Q: The target is a bacterial IraD/Gp25-like domain-containing protein.

Target sequence: MTTPEHGFGRGWAFPPAPDQDRRLGLRSGPALVRQSILLVLDTEPGERVMRPEFGCPLRRHLMEPNNPTTRAAIARDVDAALRTWEPRIDVGDVDVVPTDDPATVLLTISYTHLRTQTPDGLQVPLTLPGG

Starting nanobody, numbered sequentially: EVQLVESGGGLVQAGGSLRLSCAASGFTPNPSSNGWYRQAPGKQRVVVASIFGSGSTFYPDSVKGRFTISRDNAKNTVYLQMNSLKPEDTAVYYCAKIVFGIGDSETHWGQGTQVTVSS

The predicted pose of the binder on its target:
């Protein structure tokens, strides 16, 4: 889970727990794209005054049950948001799978970097506390 | 630990075909994508095919229509079928497995297999 205030401060904040094998300030391309993906997912439309369309509309799902229908809807919203707001990638698969914690699902995103045409991906845990 | 071993490289005449194999050993529960890359002498390593968990694929224009990536999950093996080969396809070919983690990814590489296309 990202911290919204930490991710959006001046100078584009680093991830809350930087990976020791990733030197974020030293490798700008893929790391910057990853930060942008996380920003899109962490932003609800309407949160940015200057760009109210920006983000991924995930808040409506927080009150929904953790079932296959909700997980599919989340995947579609994520796919649409990334295709709209991260033009440096070609989105591949977006899957939302359950975990051992019924309040947590795991979002899996695969994509291709358009500039280098290299495959990449990441996982994002999402908490669905129920409503 | 994931280990990747490529095979199937060699010398082939222009217009010919080769099939490369990438056998993976070790297991990770994390989702992943697979890719094939190539590196010609003095050049950067570049991707020539990708396959995602769903089976969806991606190819750069230079090989699209000639190269096909496929995966056999039962054998834990990824293939690259290369048709209509040209001398400019000459390179060391590497397979890769991109393992997705929380907020990042890790790439595992094979040792490479030489493909040489003569005219």
């Amino acid at each position: 889970m990202t911290t919204p205030e930490h991710g959006f401060g001046r100078g584009w904040a680093f991830p809350p727990a930087p990976d020791q094998d990733r030197r974020l300030g030293l490798r700008s391309g893929p790391a910057l794209v990853r930060q942008s993906i996380l920003l899109v997912l962490d932003t609800e439309p309407g949160e940015r005054v200057m760009r109210p369309e920006f983000g991924c509309p995930l808040r409506r799902h927080l009150m929904e049950p953790n079932n296959p229908t909700t997980r599919a809807a989340i995947a579609r919203d994520v796919d649409a948001a990334l295709r709209t707001w991260e033009p440096r990638i070609d989105v591949g698969d977006v899957d939302v799978v359950p975990t051992d914690d019924p309040a947590t699902v795991l979002l899996t995103i695969s994509y291709t970097h358009l500039r280098t045409q290299t495959p990449d991906g990441l996982q994002v845990p999402l908490t669905l506390p129920g409503g | 630990e994931v280990q990747l071993v490529e095979s199937g490289g060699g010398l082939v005449q222009a217009g010919g075909s080769l099939r490369l194999s990438c056998a993976a050993s070790g297991f990770t529960p994390n989702p992943s994508s697979n890719g094939w890359y190539r590196q010609a002498p003095g050049k950067q390593r570049v991707v020539v095919a990708s396959i995602f968990g769903s089976g969806s694929t991606f190819y750069p224009d230079s090989v699209k229509g000639r190269f096909t990536i496929s995966r056999d999950n039962a054998k834990n093996t990824v293939y690259l079928q290369m048709n209509s080969l040209k001398p400019e396809d000459t390179a060391v070919y590497y397979c890769a497995k991109i393992v997705f983690g929380i907020g990042d990814s890790e790439t595992h590489w094979g040792q490479g297999t030489q493909v040489t296309v003569s005219s």

A: All structures and outcomes here are computed predictions, untested by experiment.

Q: What do the nanobody mutations Phe58→His in CDR2 and Ile98→Phe in CDR3 do?

A: They are predicted to be severely damaging, so the starting design remains the template. There, Phe58 rests against target Thr112 and Gln117, and Ile98 against target Pro119. The variant cannot be placed reliably, so its contacts offer no explanation.

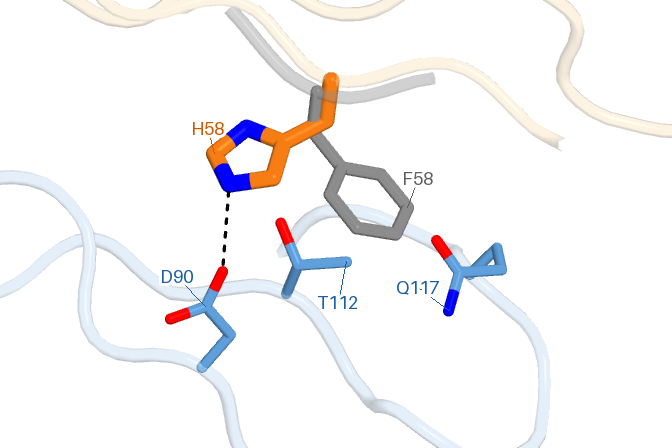
Phe58→His near target Asp90, Thr112 and Gln117, with the old side chain gray, the new orange and target residues blue. In every panel, a dashed line is a polar contact in that particular model; the text counts only contacts that most of the models share.

Q: What about Phe52→Trp and Ser56→Arg in CDR2, with Ile102→Asn in CDR3?

A: Predicted affinity is lower. Arg56 gains a salt bridge to target Asp90, but Trp52 trades target Gly92 and Tyr111 for Thr112 and Pro119. Asn102 only grazes target Gln123 and Pro125, where isoleucine packs. The disturbed packing may outweigh the new charge pair.

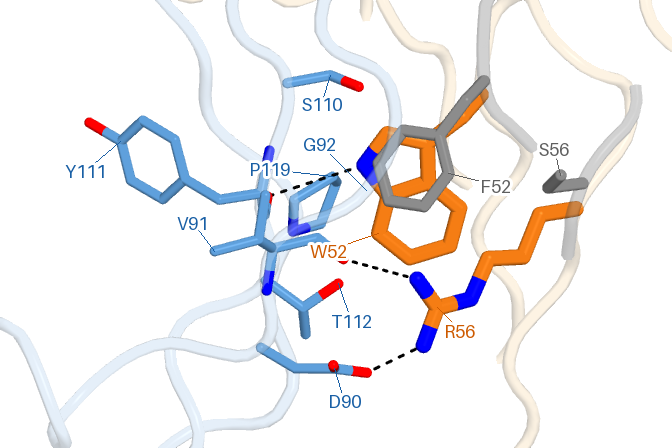
Phe52→Trp and Ser56→Arg near target Asp90, Gly92, Ser110 and Pro119.

Q: How does Ser54→Lys in CDR2 fare with Gly101→Trp in CDR3?

A: The pair is predicted to be tolerated, with no clear gain, and the template stays. Lys54 exchanges serine's side-chain hydrogen bond to target Asp93 for a salt bridge to Asp95, perhaps an even trade. Trp101 simply keeps glycine's backbone bond to target Gln123.

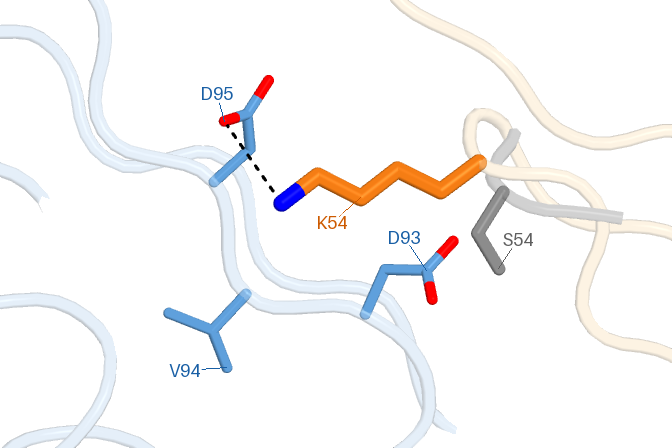
Ser54→Lys beside target Asp93, Val94 and Asp95.

Q: And Ile98→Val with Gly101→Leu?

A: This round is computed to be favorable, and both mutations enter the template. Val98 touches target Asp120 as well as Pro119, while Leu101 retains the backbone bond to target Gln123. Binder Ser105 gains a hydrogen bond to target Arg34, although binder Phe58 leaves target Thr112. Neither mutation can be credited alone.

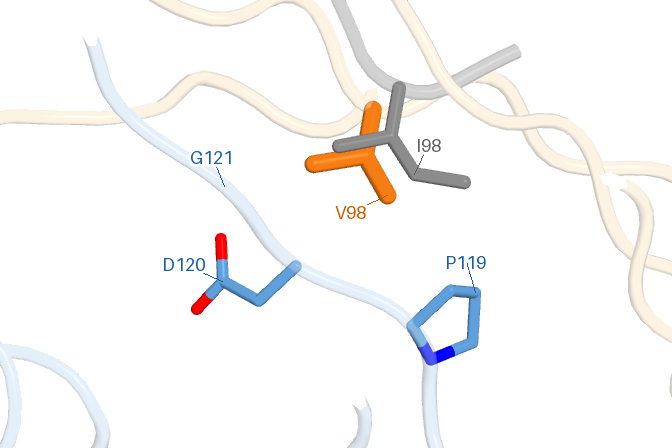
Ile98→Val beside target Pro119, Asp120 and Gly121.

Q: What follows from Ser56→His with Phe100→Leu in CDR3?

A: Predicted affinity is higher, making this the template. His56, like serine, only brushes target Asp93. The smaller Leu100 keeps target Thr108 and Gly121, gives up Ser110, Asp120 and Leu122, and adds Gln123. Binder Ser54 now meets target Asp95. These contacts do not clearly explain the gain.

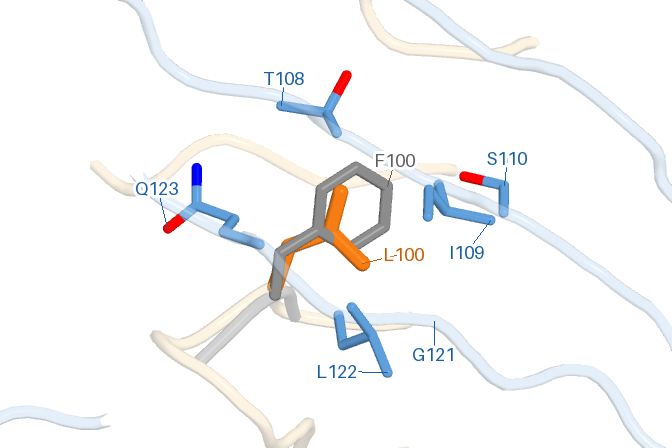
Phe100→Leu near target Thr108, Gly121 and Gln123, with the old binder overlaid on the new pose.

Q: What happens with Val98→Asp, Leu100→Phe and Asp104→Ile, all in CDR3?

A: The variant is far inferior by the score, and it docks differently. Asp98 loses valine's packing against target Pro119 and Asp120, and Ile104 loses the salt bridge to target Arg34, while Phe100 regains target Ser110 and Asp120. A carboxylate at 98 plausibly suits neither the nonpolar proline ring nor the acid beside it.

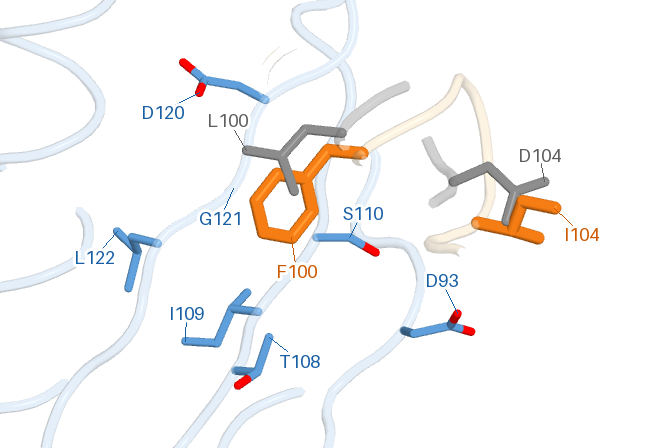
Leu100→Phe and Asp104→Ile near target Asp93, Thr108 and Ser110, with the old binder overlaid on the new pose.

Q: How about Phe52→Gly, Leu101→Gln and Asp104→Asn?

A: Predicted affinity is much lower. Glycine removes the ring lying against target Gly92, Asp93 and Ser110, and neutral Asn104 reduces the salt bridge with target Arg34 to a hydrogen bond. Gln101 preserves the backbone bond. The missing ring is a likely cost, though this round does not isolate it.

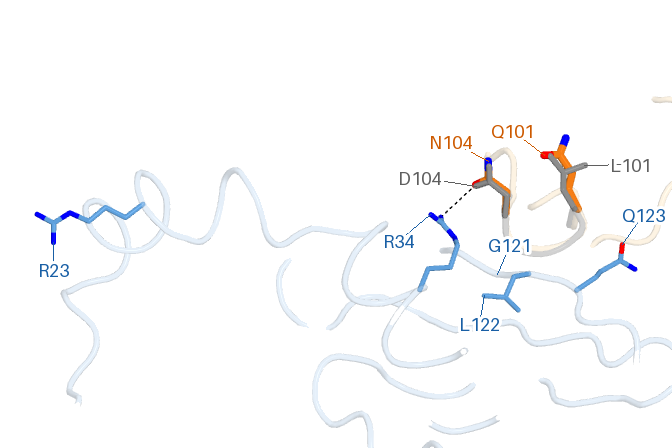
Asp104→Asn and Leu101→Gln near target Arg34, Leu122 and Gln123.

Q: And Val98→Tyr with Leu100→Gln?

A: Together they are computed to be strongly unfavorable, and no dependable binding arrangement emerges. In the template, Val98 covers target Pro119 and Asp120, and Leu100 covers target Thr108, Gly121 and Gln123. Since the Phe98 variant behaves similarly, an aromatic ring may be too bulky at 98.

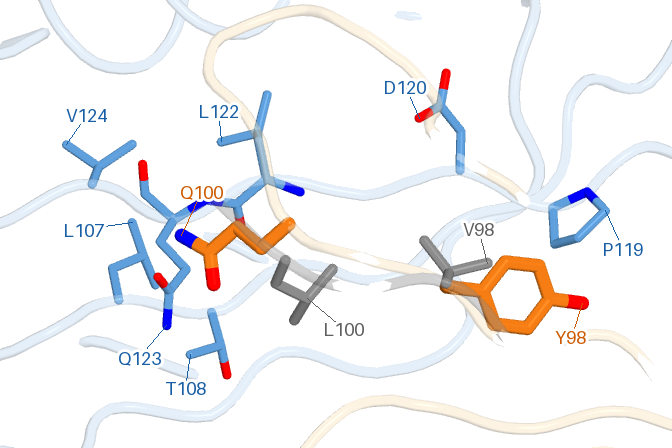
Leu100→Gln and Val98→Tyr near target Thr108, Pro119 and Gln123, with the variant overlaid on the template's pose.

Q: What do Leu100→Ile, Leu101→Asp and Asp104→Tyr give?

A: This combination is predicted to be very damaging. Ile100 packs much as leucine does, adding target Leu122. However, Asp101 loses the backbone bond to target Gln123, and Tyr104 finds no lasting contact to replace the salt bridge. Losing both links may loosen CDR3 from the target strand.

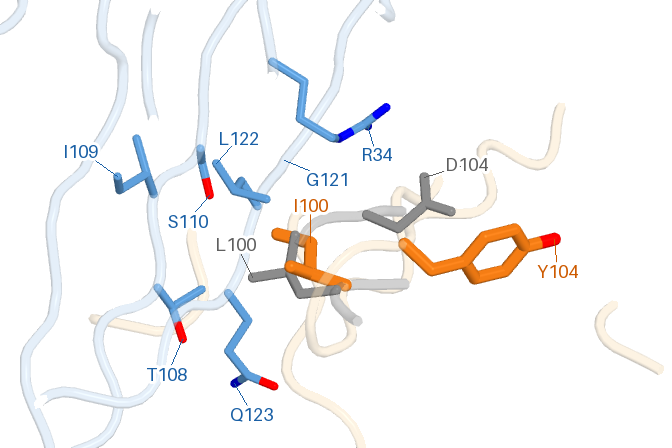
Leu100→Ile and Asp104→Tyr near target Arg34, Thr108 and Gln123.

Q: What about Pro31→His and Ser33→Leu in CDR1, plus Ser54→Arg?

A: The result is inferior by the score. His31 adds target Thr108, Leu33 turns a glancing contact into packing against target Ser110, Pro119 and Asp120, and Arg54 forms a salt bridge with target Asp95. Yet the nanobody shifts, separating its Tyr37, Gln44 and Phe52 from target Pro119, Arg115 and Gly92, respectively. The added bulk may displace useful contacts.

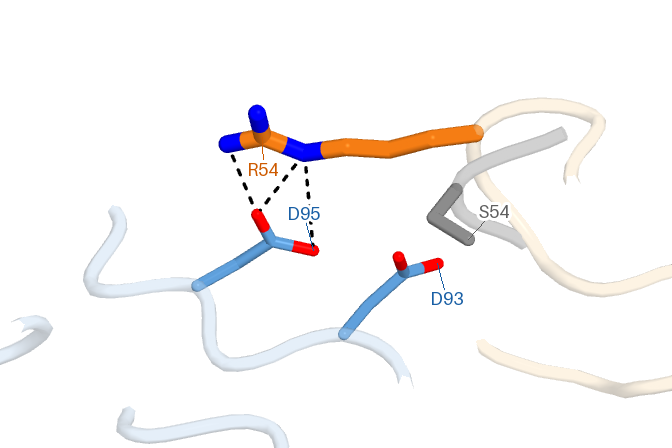
Ser54→Arg near target Asp93 and Asp95, with the old binder overlaid on the new pose.

Q: How do Phe58→Asn, Leu100→Phe and Gly103→Phe fare?

A: They are predicted to be advantageous, and all three join the template. In CDR3, Phe103 keeps glycine's backbone bond to target Gln123 and adds packing against Leu38, Val124 and Pro125, a nonpolar patch suited to a ring. Phe100 recovers target Ser110, Asp120 and Leu122. Asn58 skims target Asp90 and Thr112, replacing a ring without a stable partner. Covering the patch plausibly helps, but the pose also shifts and the effects cannot be separated.

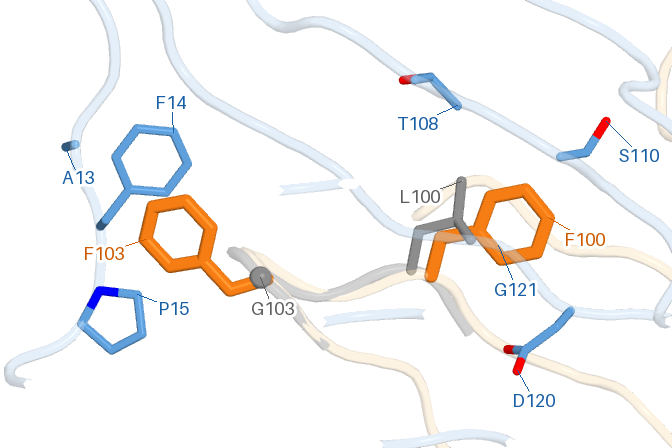
Leu100→Phe and Gly103→Phe with target Phe14, Thr108, Ser110 and Asp120.

Q: And Ser33→Ala with Asp104→Ser?

A: Predicted affinity is essentially unchanged, so the template stays. Ala33 settles against target Pro119, which serine hardly reaches, while Ser104 gives up the salt bridge to target Arg34. Either that bridge is dispensable here or new packing, including binder Phe52 against target Pro119, compensates.

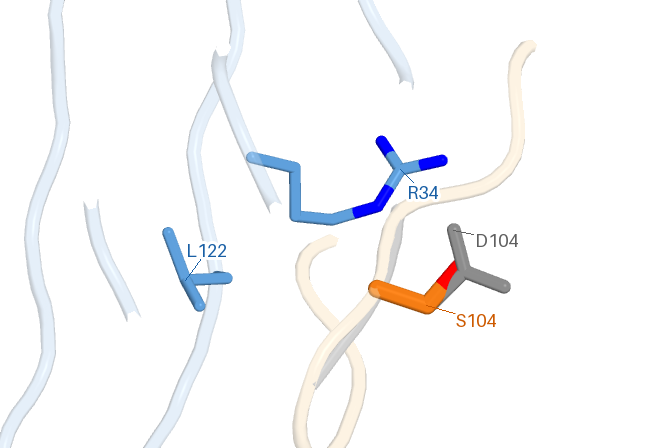
Asp104→Ser near target Arg34 and Leu122.

Q: What comes of Pro29→Ser in CDR1 with Val98→Ile?

A: The pair is about level by the score and is not adopted. Neither residue at 29 engages the target consistently, and Ile98 meets target Pro119 as valine does, though binder Asn30 loses its hydrogen bond to target Gln123. Either branched side chain seems to fit at 98.

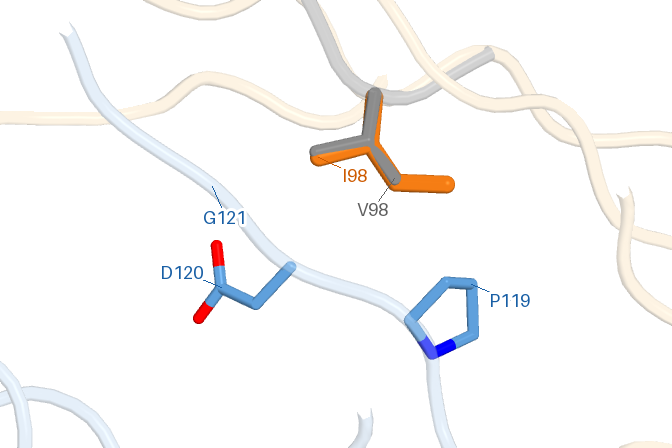
Val98→Ile beside target Pro119, Asp120 and Gly121.

Q: What about Gly53→His in CDR2, with Ser54→Arg and Asp104→Gly?

A: This round is computed to be unfavorable. His53 gains packing and hydrogen bonds to target Asp95 and Ser110, but target Asp93 loses its bonds from binder Gly53's backbone and Ser54's side chain. Gly104 cannot form the salt bridge. The new contacts apparently do not repay those losses.

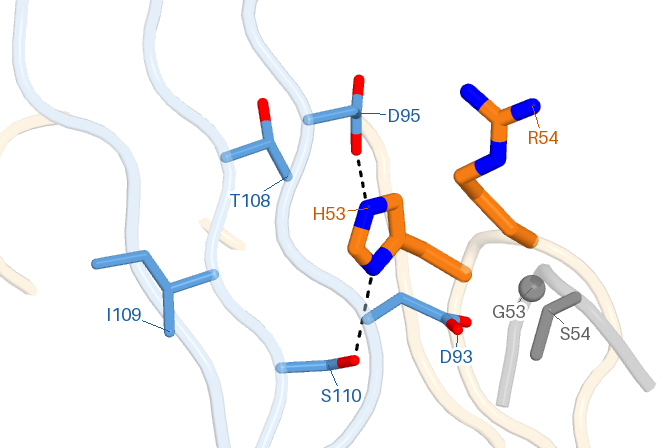
Gly53→His and Ser54→Arg near target Asp93, Asp95 and Ser110.

Q: And Ser33→Tyr with Asp104→Arg?

A: Predicted affinity is lower. Tyr33 gains packing against target Pro119, but Arg104 replaces the salt bridge with a like charge near target Arg34, and binder Asn30 and Pro31 lose target Gln123. Repulsion and a disturbed CDR1 could both contribute.

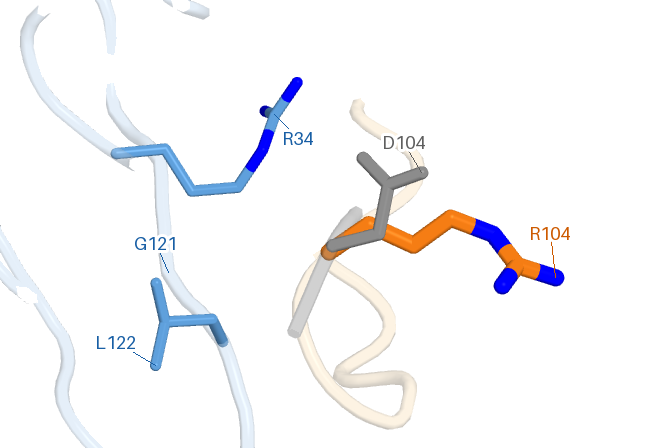
Asp104→Arg near target Arg34, Gly121 and Leu122.

Q: Which design is best overall?

A: The template carrying Ser56→His, Phe58→Asn, Ile98→Val, Gly101→Leu and Gly103→Phe is far superior to the start by the score, and its interface is predicted with confidence.

Its sequence: EVQLVESGGGLVQAGGSLRLSCAASGFTPNPSSNGWYRQAPGKQRVVVASIFGSGHTNYPDSVKGRFTISRDNAKNTVYLQMNSLKPEDTAVYYCAKVVFLIFDSETHWGQGTQVTVSS

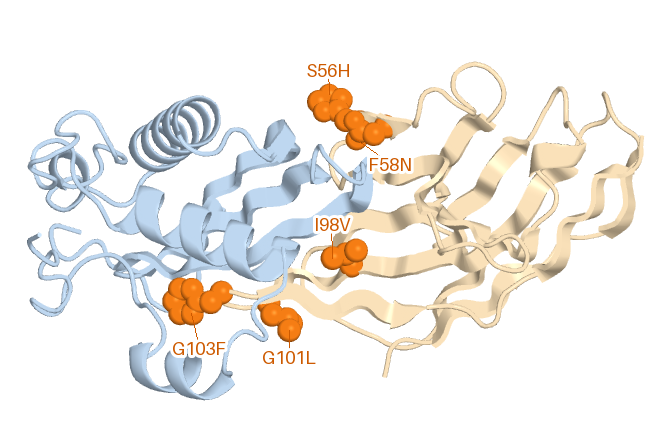
The final complex, with the target pale blue, the binder pale orange and side chains that differ from the start as orange spheres.

Q: What does this target want from a binder?

A: The predictions favor a CDR3 lying along the target strand, with the backbones of binder residues 101 and 103 bonded to target Gln123. Hydrophobic side chains surround these bonds: valine or isoleucine at 98 on target Pro119, phenylalanine or leucine at 100 on target Thr108 and Gly121, Ile102 on target Pro125, and Phe103 on target Leu38, Val124 and Pro125. Binder Asp104 pairs with target Arg34, though serine is tolerated alongside binder Ala33.

In CDR2, they favor Phe52 against target Gly92, Ser110 and Tyr111, with Gly53 and Ser54 hydrogen bonding to target Asp93. Binder Asn30 and Pro31 add contact with target Gln123, and framework Tyr37 and Val47 with target Thr118.

They disfavor variants with an aromatic or acidic residue at binder position 98, glycine or tryptophan at 52, aspartate at 101, arginine at 104, or extra bulk at 33 and 53. Each preference is an inference, because every round combines mutations.